The starting design is an 87-residue minibinder that lays a short strand and a long first helix across a minor capsid protein from Lactobacillales, while its other two helices meet the target's N-terminal stretch.

Target sequence: MLHVKVEKGSVDRKLSVVNINSALYYMTAQMHPDMNLYAPKRQGNLRDKSFVNKNRITYTVPYAKPQFRGMVNGSRIKNYTTPGTSRRWDLRAKANHMNAWRKAFIKGGNL

Starting binder: DNSHEIDLGNIDKEVKVSPVKEVILEELEKLKKKYERLLEESESEELREGYRERIKAIERAIEKIKNLKGSPEEKRKKIKETIKNLN

Structure prediction before any mutation:
């Protein structure tokens, strides 16, 4: 009886930690400006003091969390004054840019 | 203001699992088609039986990956394990 090995070397190369981390970084670098299209402007610091670190996007201003959740002390925030901005700007960006993010991932990993 | 830092890592993790899954499924389908072609071209029943066995192993891996459940971290781990354990 002859045994046939599964030749999966190309799969292993594409799944390497280094390659996936590269793909994730390029995807995240595209997500950051896309998310800022929908993030509340206010004084501008929410966007300006946000940053990408590896595969994460961090918003650092003290009011980021209530603006993101749309809630302060159990009450809904209603005053998103800049047109096109809202709570959960990650979901707004995903709804409009997910295909571009997938393409950035594929390009970033040379997949 | 009573705000705190937001780290979108958890939300980003789920968004980022989908492209990994898509790439792996595409590569597994290519590998399956390679063995299907080898099966069609082979006249040796020993080789044919081996190719059928590998096609079945790849099909099981594809189905397992398509039906993954759990957190994004659990999904990534299961994908890697499934590829490592192709049988």
């Amino acid at each position: 009886m002859l045994h046939v090995k599964v030749e999966k070397g190309s799969v292993d190369r594409k799944l390497s930690v280094v390659n996936i981390n590269s793909a994730l970084y390029y995807m995240t670098a595209q997500m950051h400006p896309d998310m800022n299209l929908y993030a509340p402007k206010r004084q501008g610091n929410l966007r300006d003091k946000s940053f990408v670190n590896k595969n994460r996007i961090t918003y650092t201003v003290p009011y980021a969390k209530p603006q993101f959740r749309g809630m302060v002390n159990g009450s809904r925030i209603k005053n998103y004054t800049t047109p096109g901005t809202s709570r959960r700007w990650d979901l707004r960006a995903k709804a409009n840019h997910m295909n571009a993010w997938r393409k950035a991932f594929i390009k970033g990993g040379n997949l | 203001d009573n705000s705190h830092e937001i780290d979108l890592g958890n939300i980003d993790k789920e968004v980022k699992v989908s492209p990994v899954k898509e790439v792996i499924l595409e590569e597994l389908e290519k590998l399956k088609k390679k063995y299907e072609r080898l099966l069609e071209e082979s006249e040796s029943e020993e080789l044919r039986e081996g190719y059928r066995e590998r096609i079945k192993a790849i099909e099981r891996a594809i189905e397992k990956i398509k039906n993954l459940k759990g957190s994004p971290e659990e999904k990534r781990k299961k994908i890697k394990e499934t590829i490592k354990n192709l049988n």

Every structure and outcome here comes from computation, with no laboratory measurement behind it. Each round makes substitutions in the template, the best binder so far, and is compared with it.

Problem: Does the Asp12→Gln variant still hold onto the target as well as before?

Solution: Yes, and it is predicted to hold far better. Asp12, in the first helix, only grazes target Met31. Gln12 rests against target Leu24, Met27 and Asn55 and hydrogen-bonds to Thr28. The pose shifts, and binder His4 gains a backbone hydrogen bond with target Tyr59. A longer, neutral side chain probably suits this largely nonpolar patch better than a charge. This variant becomes the template.

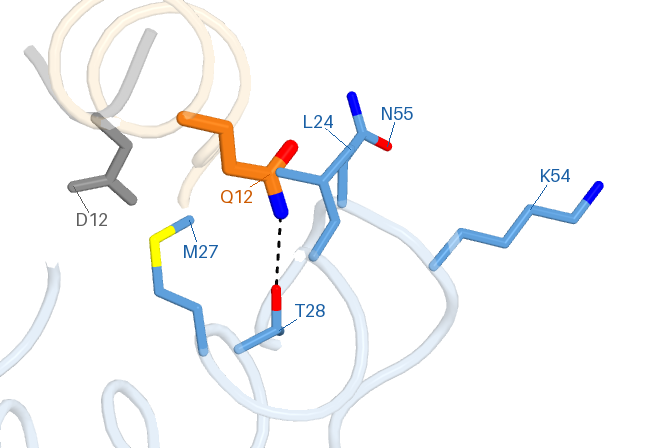
Asp12→Gln near target Leu24, Met27, Thr28 and Asn55, with the old binder overlaid on the new pose, the old side chain gray, the new one orange and target residues blue. The close-ups each come from a single predicted structure, whose polar contacts are dashed; some don't hold up in repeat predictions, and the text doesn't count them.

Problem: Do Glu27→Arg and Leu86→Trp together do anything to binding?

Solution: Not really; the prediction is neutral, and the template stays. In the first helix, Arg27 gives up a salt bridge with target Lys14 but hydrogen-bonds to the backbone of target Glu7. In the third, Trp86 keeps target Val6 and loses Lys8. Gains and losses may cancel.

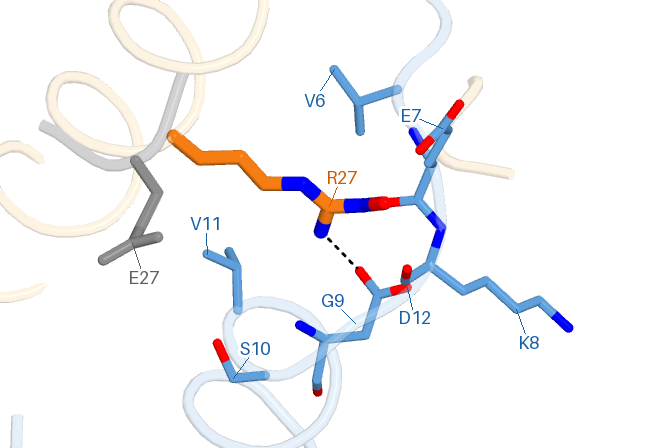
Glu27→Arg beside the target stretch from Val6 to Asp12.

Problem: Does Arg54→Gln help or hurt?

Solution: Neither, as modelled, so Arg54 stays. Both residues, from the second helix, touch target Val4 and Val6 and hydrogen-bond to the backbone of Lys5, suggesting the charge is dispensable.

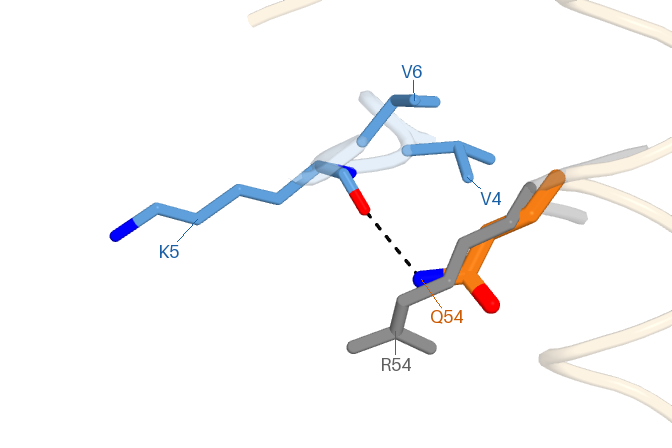
Arg54→Gln with target Val4, Lys5 and Val6.

Problem: Could His4→Trp with Gly9→Gln give the binder a tighter hold?

Solution: No, the computed hold stays similar, and neither is kept. On the strand, Trp4 preserves the backbone bond to target Tyr59 and the contacts with Ala64, Lys65 and Phe68, adding packing against Tyr59. Gln9, like the glycine before it, only skims the target.

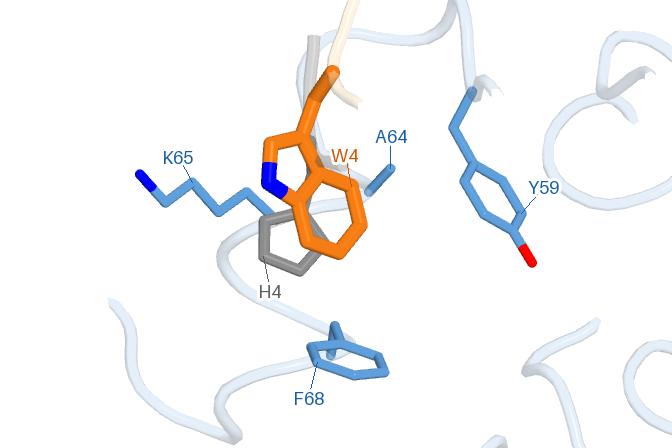
His4→Trp with target Tyr59, Ala64, Lys65 and Phe68.

Problem: With Asn2→Met, does the binder become less sticky toward the target?

Solution: No, it is predicted to be about equally sticky, so Asn2 remains. Methionine settles against target Pro62, which asparagine only brushes, but this loop contact seems to add little.

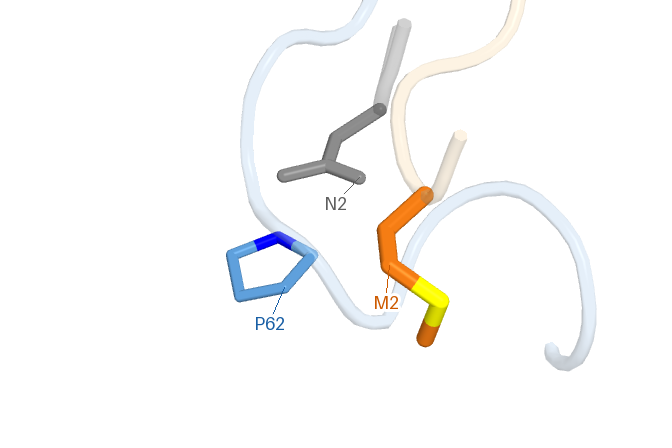
Asn2→Met beside target Pro62.

Problem: Does the Ile6→Arg variant hold on as well as the template?

Solution: No, it is expected to hold far less well and is dropped. Ile6 pairs its backbone with target Ile57 and nestles among Tyr59, Phe68, Trp89 and Asp90. This largely aromatic pocket probably resists a long, charged side chain, though the variant cannot be placed reliably enough to read its contacts.

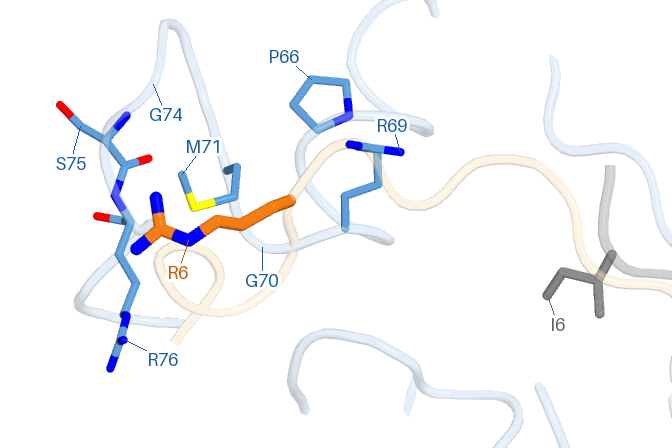
Ile6→Arg, with the variant overlaid on the earlier pose, near target Pro66, Arg69, Met71 and Arg76.

Problem: Does Arg54→Lys affect binding at all?

Solution: Not appreciably in the prediction, so the template stands. Lysine keeps the packing against target Val4 and Val6 without the hydrogen bond to Lys5, so that bond also appears optional.

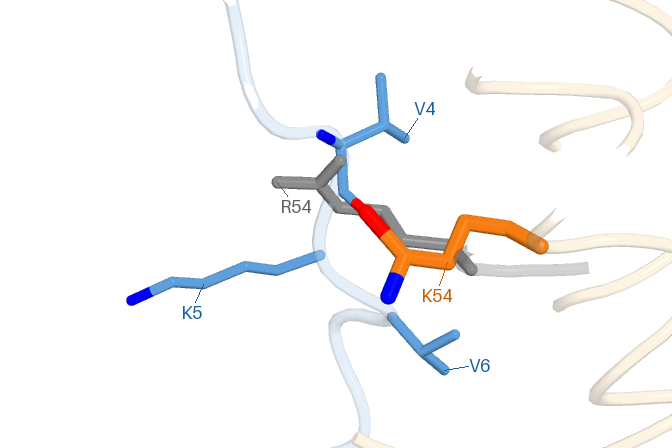
Arg54→Lys with target Val4, Lys5 and Val6.

Problem: Does Val20→Leu help or hurt?

Solution: It helps predicted binding and is carried forward. Midway along the first helix, valine touches target Leu15 and Phe105, whereas leucine touches Ile20 and Phe105. Binder Ile79 now meets target Leu15. The extra carbon plausibly fills this hydrophobic patch better.

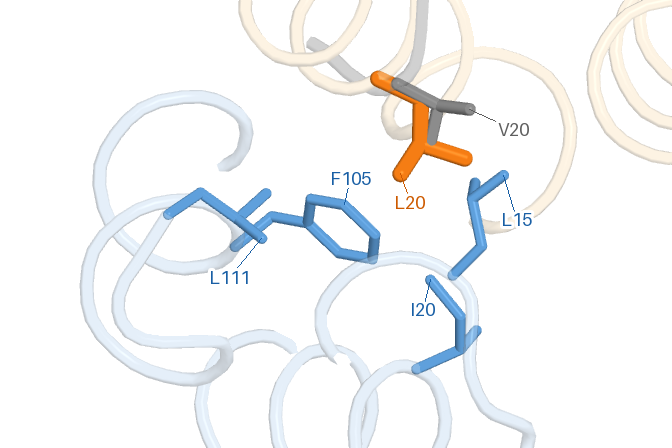
Val20→Leu among target Leu15, Ile20, Phe105 and Leu111.

Problem: Could Glu14→Lys tighten the hold?

Solution: No, the modelled hold is similar, and Glu14 stays. This first-helix glutamate forms a salt bridge with target Lys94 and touches Met98. Lysine instead puts a like charge near target Lys94, so the bridge seems to contribute little.

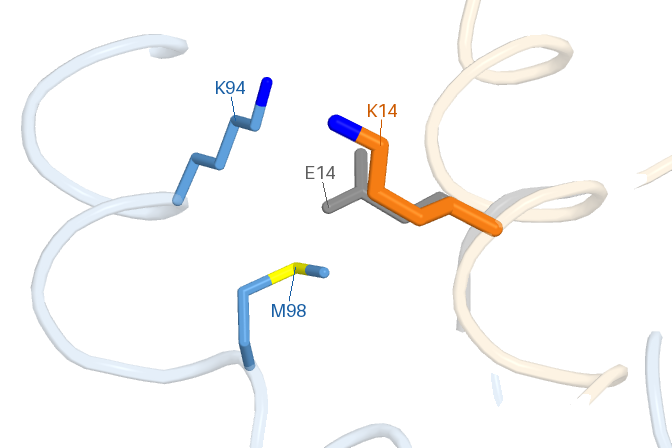
Glu14→Lys with target Lys94 and Met98.

Problem: Does Glu14→Trp make the binder less sticky?

Solution: Yes, it is predicted to be less sticky and is set aside. Tryptophan hardly reaches target Lys94 and Met98, and binder Leu8 loses its backbone bond with target Asn55. Since lysine is tolerated here, disturbance from the bulky ring is a likelier cause than the missing salt bridge.

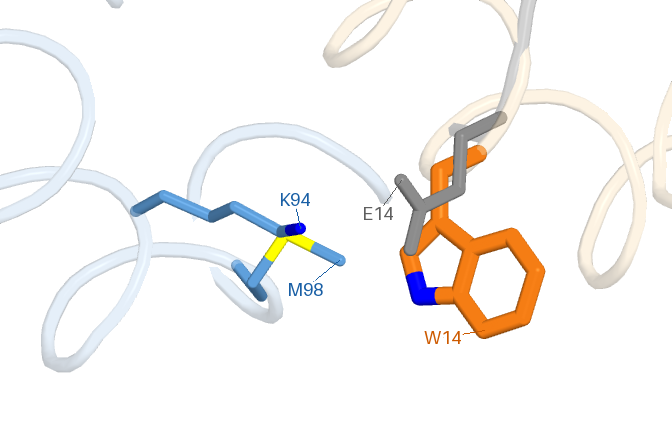
Glu14→Trp with target Lys94 and Met98.

Problem: With Leu38→Arg and Arg76→Glu, does the binder hold on as well as before?

Solution: Yes, and the computed hold is even better, so both join the template. Leu38 has no lasting target contact, while Arg38 reaches from the first helix to form a salt bridge with target Glu7. Position 76, in the third helix, makes no stable contact either way. The bridge may help, but the round cannot separate the substitutions.

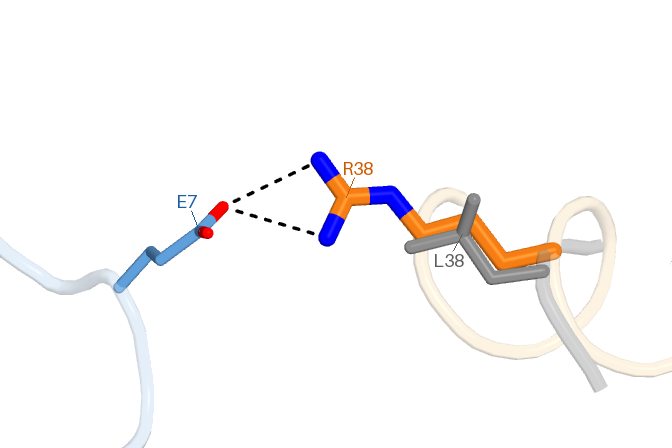
Leu38→Arg beside target Glu7.

Problem: Does Leu20→Lys do anything to binding?

Solution: Yes, it greatly weakens predicted binding, so Leu20 stays. Lysine abandons target Ile20 and Phe105 and merely brushes Leu111. Burying its charge in this hydrophobic patch is probably too costly.

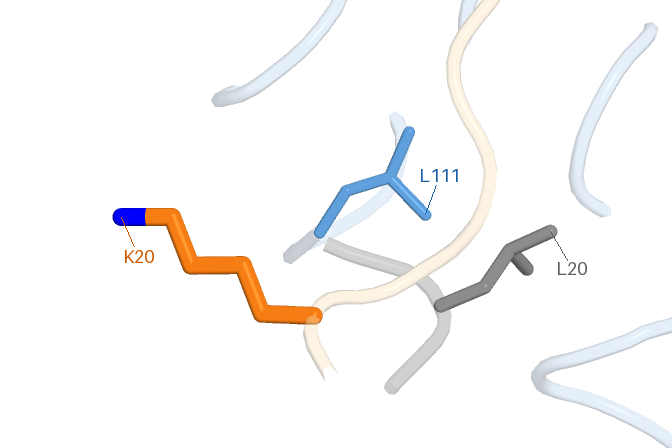
Leu20→Lys near target Leu111, with the old binder overlaid on the new pose.

Problem: Do His4→Asp and Leu8→Tyr help or hurt?

Solution: They hurt badly in the prediction and are discarded. The binder takes a different pose, with Asp4 losing histidine's contacts. Leu8, at the start of the first helix, sits against target Met31, Met35, Asn55 and Ile57, but Tyr8 meets Val72 instead. The new charge, the larger ring or both may be responsible.

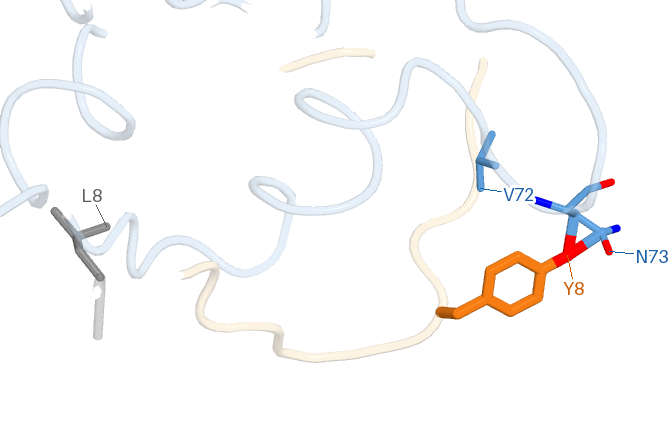
Leu8→Tyr near target Val72 and Asn73, with the old binder overlaid on the new pose.

Problem: Could Pro19→Leu with Glu27→Asp give a tighter hold?

Solution: Yes, a tighter hold is predicted, and both are kept. Leu19 touches target Arg102, Phe105 and Ile106, as proline does. Asp27 retains the salt bridge with target Lys14 but loses the hydrogen bond to Ser10. Farther off, binder Asn2 gains hydrogen bonds to the backbone of target Pro62 and Lys65. Removing proline may steady the helix, but the local contacts do not explain the gain, and neither substitution is tested alone.

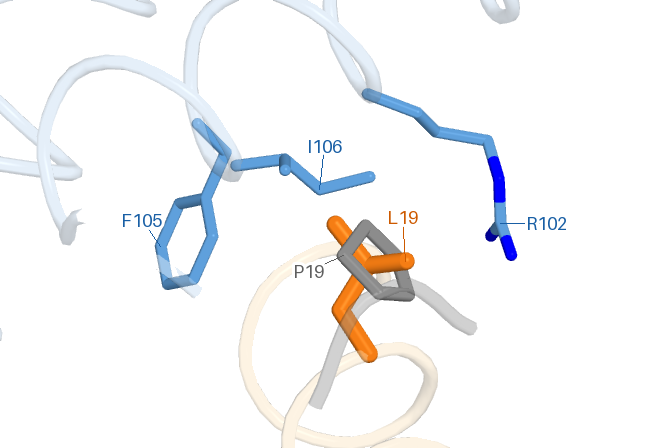
Pro19→Leu with target Arg102, Phe105 and Ile106.

Problem: Is the Ile58→Ala variant less sticky toward the target?

Solution: No, it is about equally sticky as modelled, and Ile58 stays. Alanine loses the contact with target Val6, suggesting this second-helix position bears little load.

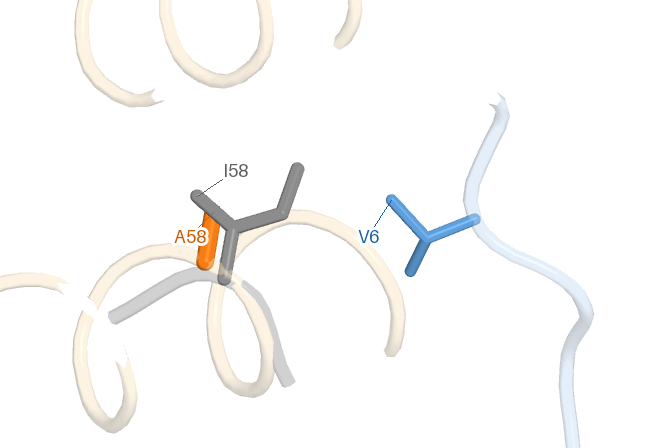
Ile58→Ala beside target Val6.

Problem: Does the Leu20→Tyr variant still hold on as well?

Solution: Yes, about as well by prediction, leaving the template unchanged. Tyrosine keeps leucine's current partners, target Leu15 and Ile20, adds Lys14, Phe105 and Leu111, and hydrogen-bonds to target Asn19 and the Lys14 backbone. The ring apparently supplies the needed nonpolar surface, but its extra contacts bring no clear gain.

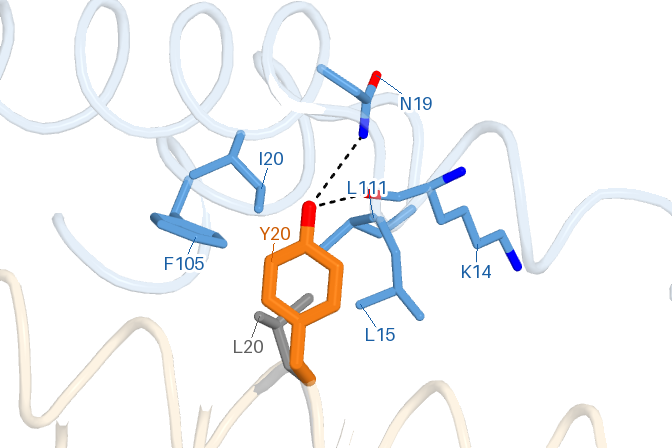
Leu20→Tyr among target Lys14, Leu15, Asn19, Ile20, Phe105 and Leu111.

Problem: Do Leu8→Asn and Leu20→Trp change binding at all?

Solution: Yes, they sharply weaken computed binding, and neither is kept. Trp20 still touches target Leu15 and Ile20, whereas Asn8 retains only target Met31 and loses the backbone bond with Asn55. That points toward position 8, although tryptophan's bulk cannot be ruled out.

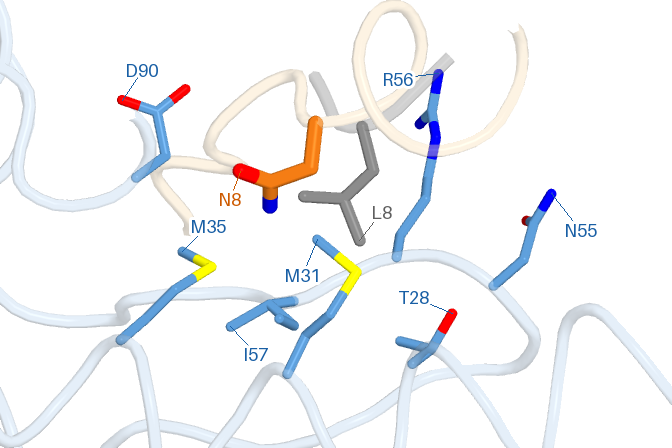
Leu8→Asn with target Met31, Met35, Asn55, Arg56 and Ile57.

Problem: Does Val23→Ile help or hurt?

Solution: Neither, according to the prediction, so Val23 stays. Both side chains reach from the first helix to target Lys14 and Leu111, and the added carbon finds no new partner.

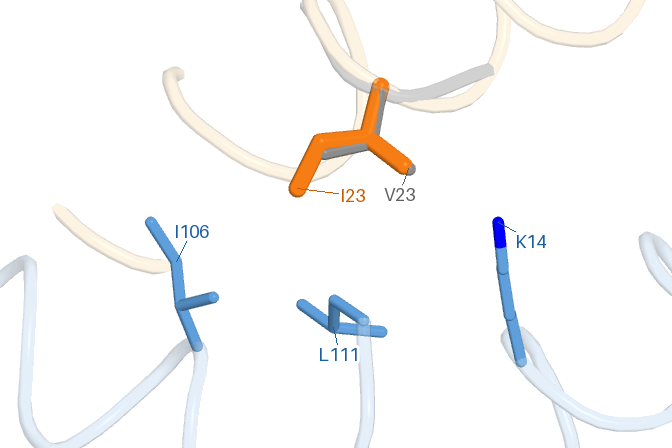
Val23→Ile with target Lys14, Ile106 and Leu111.

The best design of the series carries Asp12→Gln, Pro19→Leu, Val20→Leu, Glu27→Asp, Leu38→Arg and Arg76→Glu. It is predicted to bind far better than the start, with a confidently modelled interface.

Final binder: DNSHEIDLGNIQKEVKVSLLKEVILEDLEKLKKKYERRLEESESEELREGYRERIKAIERAIEKIKNLKGSPEEKEKKIKETIKNLN

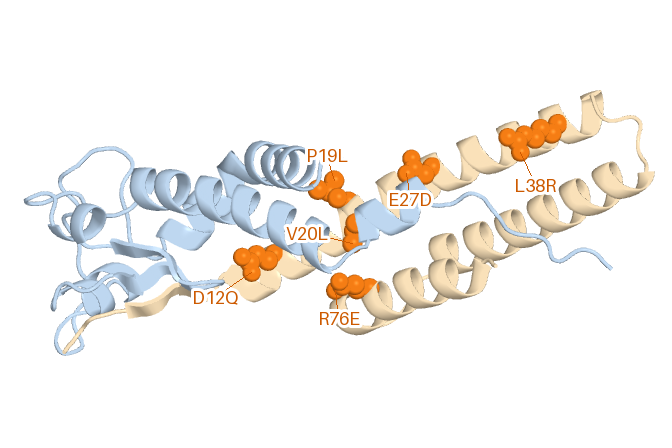
The final complex, with the target pale blue, the binder pale orange and the side chains that differ from the start as orange spheres.

Against this target, the predictions favor a binder strand paired with the backbone of target Ile57 and Tyr59, followed by a helix with a mostly nonpolar face. Binder positions 6, 12 and 20 matter most clearly: isoleucine at 6 for the aromatic pocket, neutral glutamine at 12 to reach target Thr28, and leucine or tyrosine at 20 for the patch around target Ile20. Paired substitutions give less direct support for keeping binder Leu8, for Leu19 with Asp27, and for Arg38, which faces target Glu7, with binder Glu76.

The predictions disfavor the charged residues tried at binder positions 6, 12 and 20, tryptophan at 14, and both combinations that replace Leu8. Positions 2, 23, 54 and 58 tolerate the substitutions tried but gain nothing from them.